The starting design was a 63-residue minibinder, two helices joined by an acidic loop, set against lysophospholipase L1 from Desulfopila. All structures and binding changes described here were predicted computationally, not measured.

Target sequence: MIASPSTPRTPAPLFLMLGDSLVAGYNWQQRIPQFTIKNCGVPGATTDELLSSMPKLKTYYSSARMIMVMIGTNDLVMEHYGFIEDLKKIIVFLTQNFAGTEVLVNSLLPMHLRHLGKDTIPRINTQIAEICRKTGSCYVDVYSRFVQSSGNLFQLDGVHITEEGYQLWARTILEHIAFMLEND

Starting design: MDEEEKFEKRLRKLILDFRKEYREFMEENVGDDDDEFEFSDEQRQYLQDLDSEFFDLLRKLFR

Predicted starting complex, target first:
Amino acid sequence: MIASPSTPRTPAPLFLMLGDSLVAGYNWQQRIPQFTIKNCGVPGATTDELLSSMPKLKTYYSSARMIMVMIGTNDLVMEHYGFIEDLKKIIVFLTQNFAGTEVLVNSLLPMHLRHLGKDTIPRINTQIAEICRKTGSCYVDVYSRFVQSSGNLFQLDGVHITEEGYQLWARTILEHIAFMLEND
Amino acid sequence: MDEEEKFEKRLRKLILDFRKEYREFMEENVGDDDDEFEFSDEQRQYLQDLDSEFFDLLRKLFR
Repeated sequence: MIASPSTPRTPAPLFLMLGDSLVAGYNWQQRIPQFTIKNCGVPGATTDELLSSMPKLKTYYSSARMIMVMIGTNDLVMEHYGFIEDLKKIIVFLTQNFAGTEVLVNSLLPMHLRHLGKDTIPRINTQIAEICRKTGSCYVDVYSRFVQSSGNLFQLDGVHITEEGYQLWARTILEHIAFMLEND
Repeated sequence: MDEEEKFEKRLRKLILDFRKEYREFMEENVGDDDDEFEFSDEQRQYLQDLDSEFFDLLRKLFR
């Protein structure tokens, strides 16, 4: 397939992507060619480990147009439910240190984990959304999109997602970006 | 030991084994003076393989 007939004359704006294997495991640059993507996902990362990397992130990137975060999956697998405070610190750091950057914070997904109560992920997602409201970050409700879909979105492990899952996630991200740009 | 206790014990062991390997990798491969924020392709592949092994074992526990 031929690349888009219109390539920007200026460099495509920088979009930093932070998180764990869910972020790391996809070719976001190919899917979202409108941005220069830096995929900073770290397979296996927990929220406190991501928080620890935030000062170093700032030394490498002085600015960005967009930053997205999706973290907490490994915390839940490991039954460390107190990670929401570290996520709040991450979001506060990003909003305070990347002035003018749109910060997108993804909900956790409706993962199939035997050891989690049915309401665990929705309750955490409510807390994430509240943090976003208080910080002015953009809450990206991928959870609801996944629940409403009839597609086959999860791999056999119930945590990693299929190509169809990534397409739905990417569309959800792009819809939020489009909405933000319209309301500038 | 009932099935729930067996599950929790196996889960805890998988987590501990995974975290030990993860921390050892980080201690040996990540320094404050790295030239790039992103991991190299080789480092990323190692972590991806470790992650995949952990979740494959976890899937077997969920059966």

On binder helix 1, Ile15, Phe18 and Arg19 gathered around target Met78, and Arg19 formed a salt bridge with target Glu49. The loop laid Phe37 against target Cys40, Ser53, Lys56 and Leu57. Helix 2 crossed target Pro43, with Asp51 hydrogen-bonded to target His160 and Phe55 resting on target Val77, Asp157, Val159 and His160.

## Mutant 1

D34L/F55T/F62M was expected to reduce affinity sharply, and no reliable binding mode emerged. Binder Asp34 had only grazed the target, whereas Phe55 covered a partly hydrophobic patch and Phe62 lay against target Leu113, Arg114 and His115. Losing both rings probably mattered, though the substitutions were not separated.

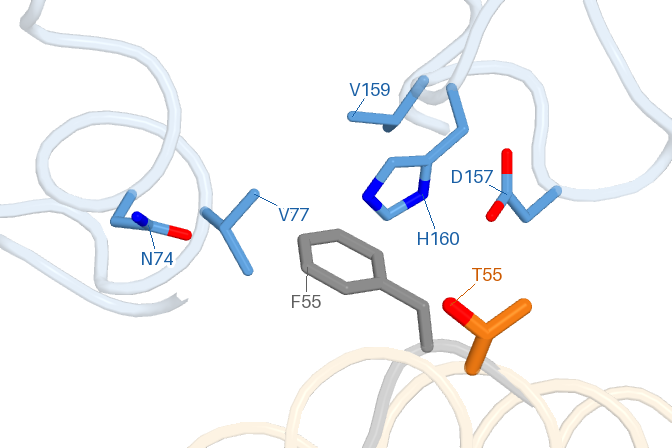
F55T superimposed on the earlier pose near target Val77, Val159 and His160, with the old side chain gray, the new one orange and target residues blue. Here and below, any dashes link polar atoms that lie close in one sampled model; the text counts only contacts that most of the models share.

## Mutant 2

E38L was expected to enhance affinity and became the current lead. In the binder loop, Glu38 had only brushed target Lys38 and Tyr61, while leucine settled against target Tyr60. A nonpolar side chain probably suited that aromatic surface better than a carboxylate.

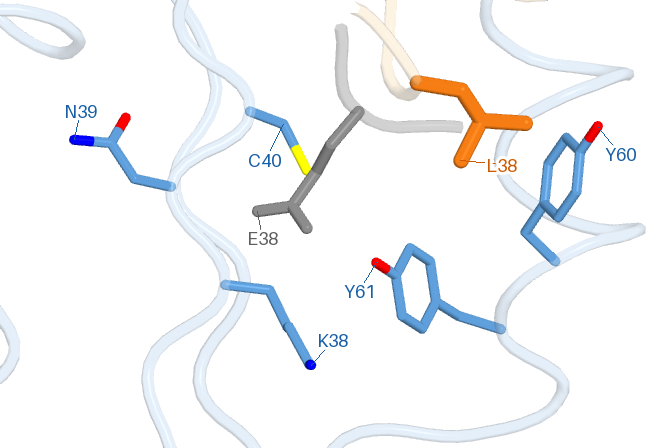
E38L beside target Lys38, Tyr60 and Tyr61.

## Mutant 3

A large loss of affinity was predicted for R12F/E36N/L47S, which could not be placed with confidence. Binder Arg12 had lacked a steady partner and Glu36 had skimmed target Val42, but Leu47 on helix 2 had rested on target Pro43. Replacing that leucine with a small polar serine was one plausible cause.

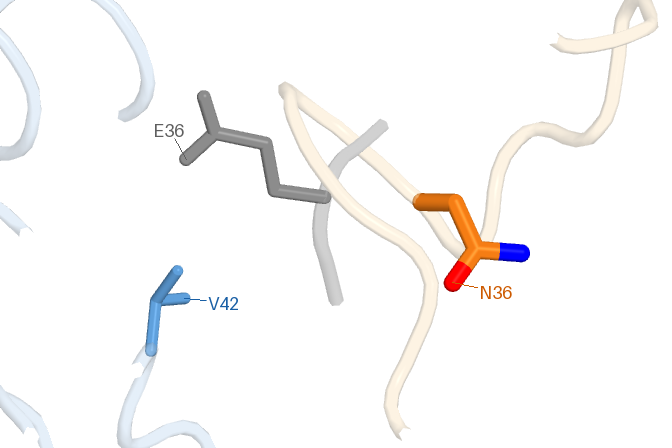
E36N overlaid on the earlier pose, next to target Val42.

## Mutant 4

The loop pair D35L/E36D was expected to enhance affinity and was carried forward. Leu35 lay against target Lys56 and Tyr60 as aspartate had, perhaps better matching the lysine's aliphatic stem and the tyrosine ring. Binder Asp36 stayed peripheral, while the backbone of Asp32 gained a hydrogen bond to target Lys56. Either substitution could have contributed.

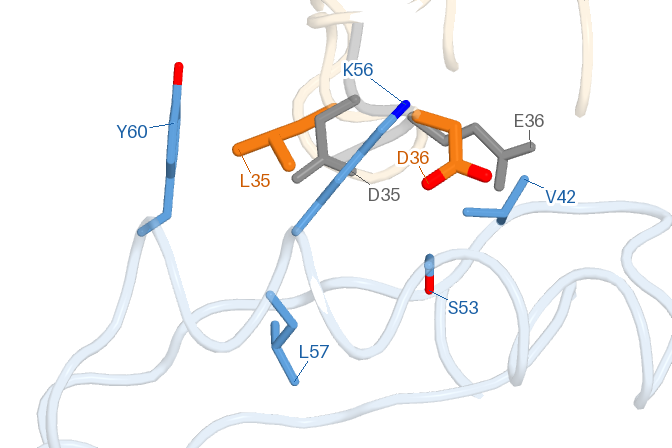
D35L/E36D with target Val42, Ser53, Lys56 and Tyr60.

## Mutant 5

On its own, D51H was expected to reduce affinity greatly. In the current lead, Asp51 on helix 2 hydrogen-bonded to target Ser21 and His160; with histidine there was no dependable pose. A compact carboxylate presumably fitted between these polar groups better than a bulkier, mostly neutral ring.

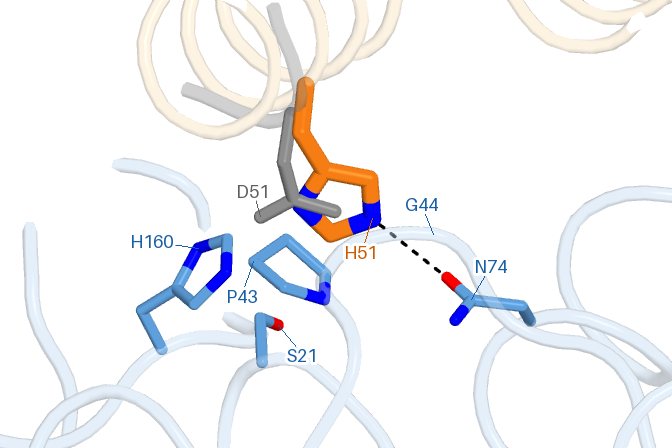
D51H among target Ser21, Asn74 and His160.

## Mutant 6

Predicted affinity also fell steeply with F7I/Y22M/D51H, whose placement was uncertain. On helix 1, Phe7 had touched target Arg114 and His115, and Tyr22 target Gly44 and Glu49. Since D51H alone had been so damaging, little could be inferred about the other two substitutions.

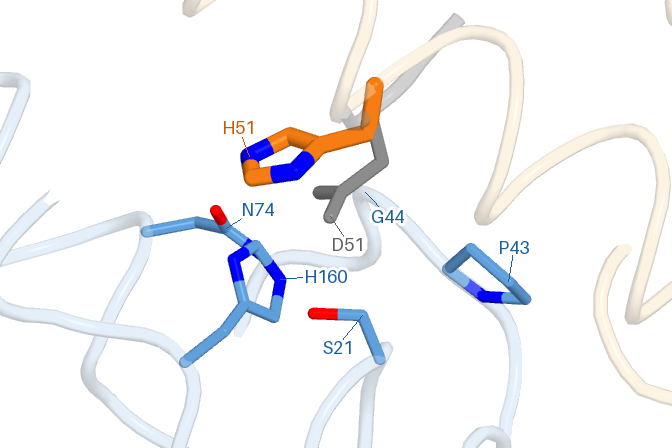
D51H mapped onto the earlier pose, near target Ser21 and His160.

## Mutant 7

I15E/R19E/Q48S was expected to reduce affinity severely and gave no trustworthy complex. Binder Ile15 and Arg19 had flanked target Met78, and Gln48 had met target Pro43. In that arrangement, the glutamates would put charge beside the methionine and turn the salt bridge with target Glu49 into a repulsion, a likely source of the loss.

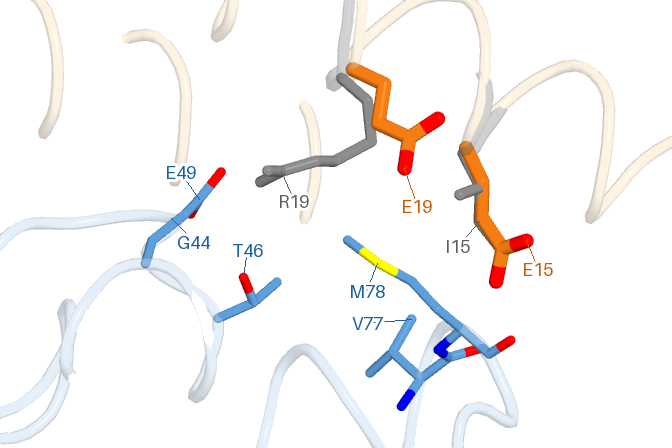
R19E and I15E placed on the earlier pose, with target Gly44, Glu49 and Met78.

## Mutant 8

For D33E/D51P/F55Y, the prediction was again much weaker binding, without a convincing pose. Binder Asp33 had been marginal to the interface. Proline at 51 would forfeit the hydrogen bonds to target Ser21 and His160 and could distort helix 2, while Tyr55 would bring a hydroxyl toward target Val77 and Val159.

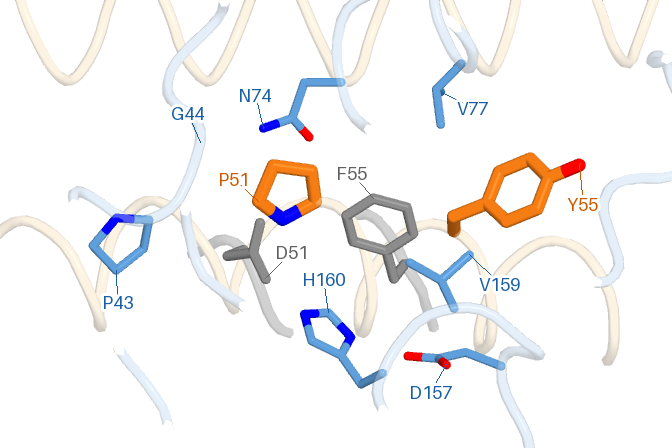
F55Y and D51P overlaid on the earlier pose, by target Pro43, Val77, Val159 and His160.

## Mutant 9

D51H/F55M was expected to reduce affinity substantially. It altered two helix 2 neighbours that both contacted target His160, and the binder could no longer be positioned reliably. The histidine was enough to account for this, leaving the methionine's effect unclear.

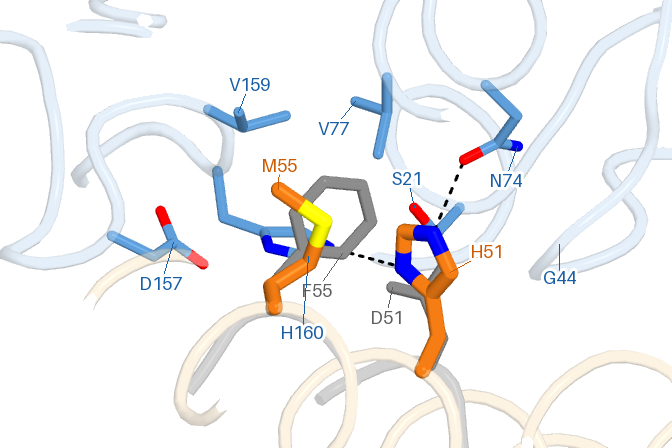
D51H/F55M facing target Ser21, Val77, Val159 and His160.

## Mutant 10

With E8N/D51H, computed affinity dropped far below that of the current lead, and the pose was unresolved. Asparagine on helix 1 removed a negative charge near target Glu79, but any relief apparently could not offset losing binder Asp51.

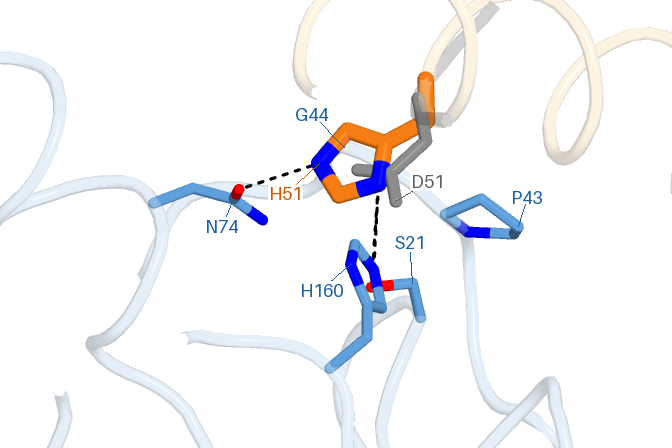
D51H alongside target Ser21, Pro43 and His160.

## Mutant 11

K9A/L11F/Q48L was expected to enhance affinity, and all three substitutions entered the current lead. On helix 2, Gln48 had contacted only target Pro43, whereas leucine also reached target Ser21, Ala24 and Gly25. On helix 1, Phe11 kept the leucine's contact with target His115 and added Glu79; position 9 had no steady partner either way. Broader nonpolar packing at 11, 48 or both probably explained the gain.

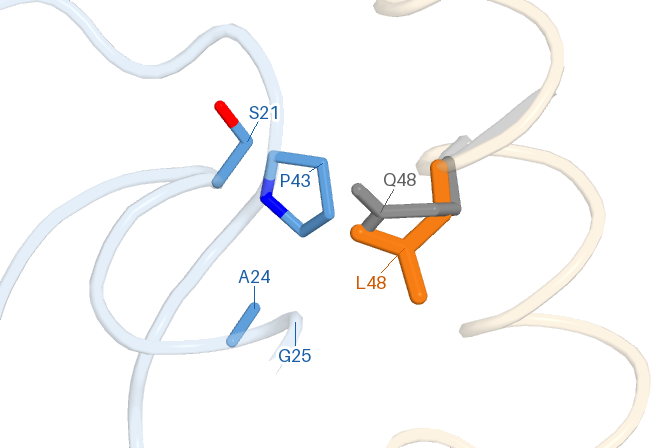
Q48L against target Ser21, Ala24, Gly25 and Pro43.

## Mutant 12

Y22M was expected to leave affinity essentially unchanged and was not adopted. The helix 1 tyrosine had lain on target Val42, Gly44 and Glu49, hydrogen-bonding to the last, while methionine leaned on target Pro43. Binder Phe37 and Asp51 gained packing and Phe18 lost some, so the changes may have cancelled.

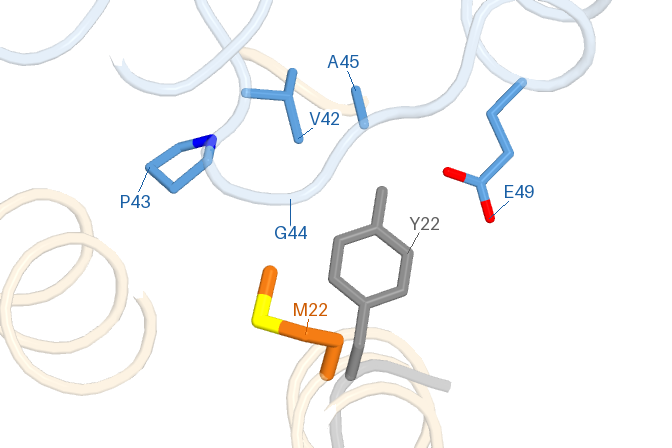
Y22M near target Val42, Pro43, Gly44 and Glu49.

## Mutant 13

Repeated on the current lead, D51H/F55M was still expected to reduce affinity sharply. This time a pose was available: His51 hydrogen-bonded to target Ser21, Asn74 and His160, and Met55 kept all the phenylalanine's partners. The contacts alone did not explain the loss.

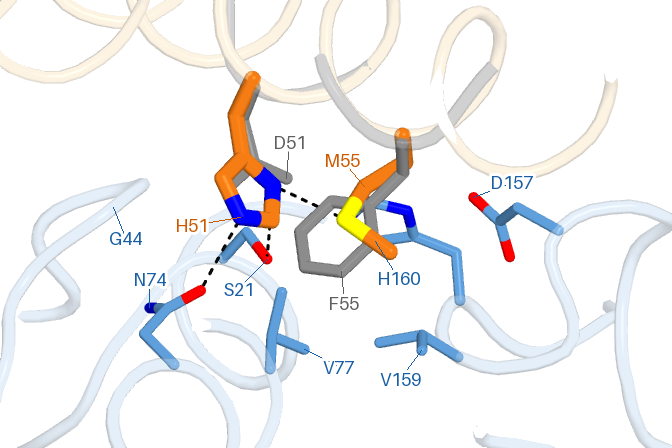
D51H/F55M with target Ser21, Asn74, Val77 and His160.

## Mutant 14

I15V/F55M lowered predicted affinity, though less drastically. Val15 still touched target Met78, and Met55 still met target Val77, Asp157, Val159 and His160. The shorter valine or the flexible methionine may have filled its site less well, but their effects could not be separated.

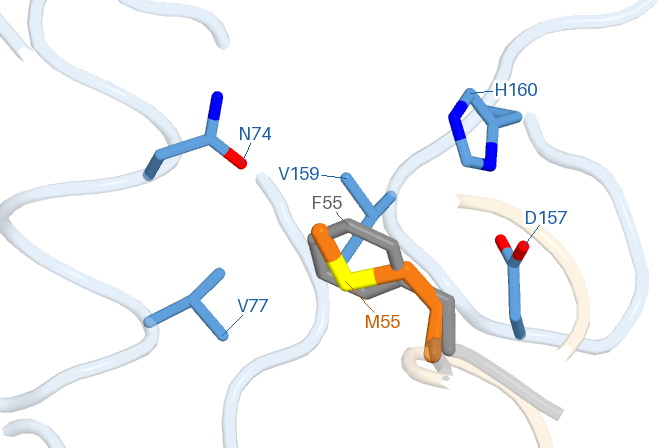
F55M beside target Val77, Asp157, Val159 and His160.

## Mutant 15

D51H alone, now on the current lead, was once more expected to reduce affinity greatly. Histidine retained hydrogen bonds to target Ser21 and His160 and added one to target Asn74. Hydrogen bonding therefore seemed insufficient, and the aspartate's charge or small size was probably what mattered.

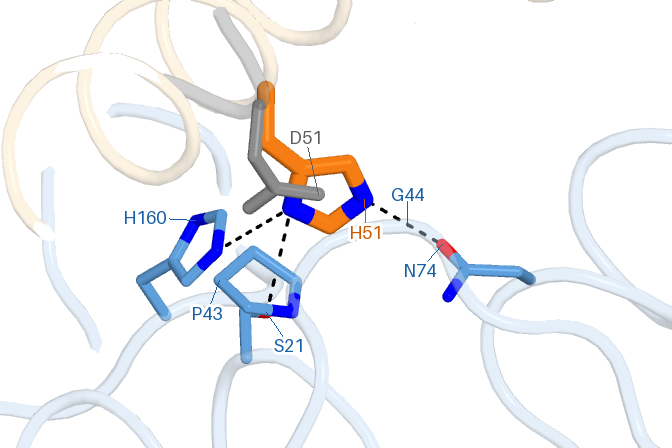
D51H surrounded by target Ser21, Gly44, Asn74 and His160.

## Mutant 16

The helix 1 combination F7I/R19K/Y22M was expected to enhance affinity and was kept. Lys19 preserved the arginine's interactions with target Glu49, Met78 and the Gly44 backbone. Met22 again shifted to target Pro43, and position 7 had no steady contact before or after. Elsewhere, binder Glu8 gained a salt bridge to target Arg114, Phe11 reached target Met78, and the Asp33 backbone bonded to target Tyr60, although some helix 2 contacts lapsed. As Y22M alone had been neutral, the gain presumably required F7I or R19K, perhaps through a small resettling of the binder.

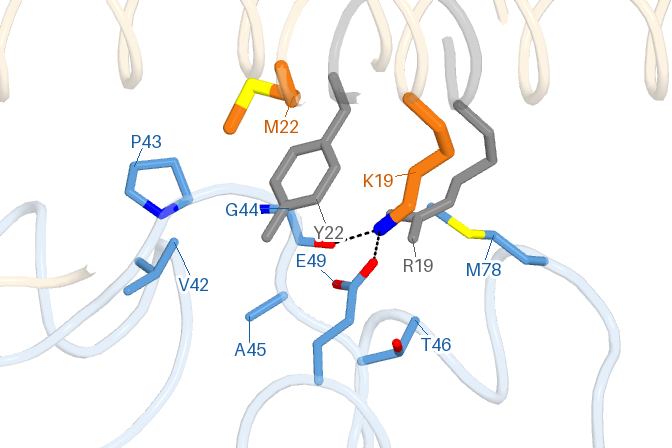
R19K and Y22M with target Pro43, Gly44, Glu49 and Met78.

## The final design

Mutant 16 was the best overall, with a confidently modelled interface and much higher predicted affinity than the start. It carried F7I/K9A/L11F/R19K/Y22M/D35L/E36D/E38L/Q48L.

Final sequence: MDEEEKIEARFRKLILDFKKEMREFMEENVGDDDLDFLFSDEQRQYLLDLDSEFFDLLRKLFR

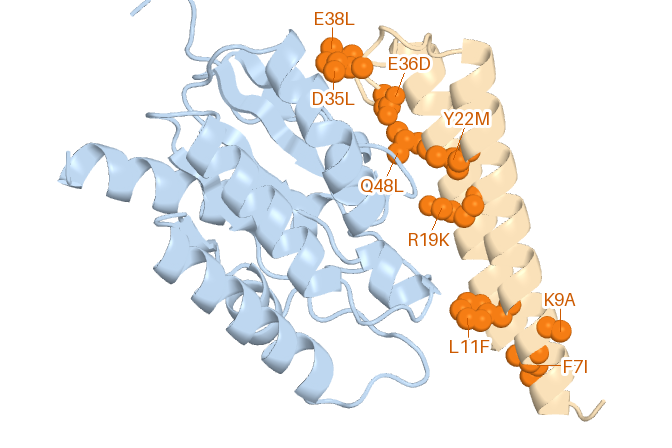
The final complex, with the target pale blue, the binder pale orange and side chains that differ from the start as orange spheres.

## What this target wanted

On binder helix 2, the predictions favored aspartate at 51, bridging target Ser21 and His160, amid hydrophobic side chains: leucines at 47 and 48 over target Pro43, and phenylalanine at 55 against target Val77 and Val159. On helix 1, they favored Phe11, Ile15 and Phe18 around target Met78 and a positive residue at 19 facing target Glu49, while position 22 accepted tyrosine or methionine. In the loop, Phe37 supplied packing but was never varied, and the preferred designs had leucines at 35 and 38, near target Tyr60.

The clearest thing to avoid was histidine at binder position 51, even where it made hydrogen bonds. On the weaker evidence of combined substitutions, the predictions also disfavored proline at 51, acids at 15 and 19, serine at 47, and replacing Phe55.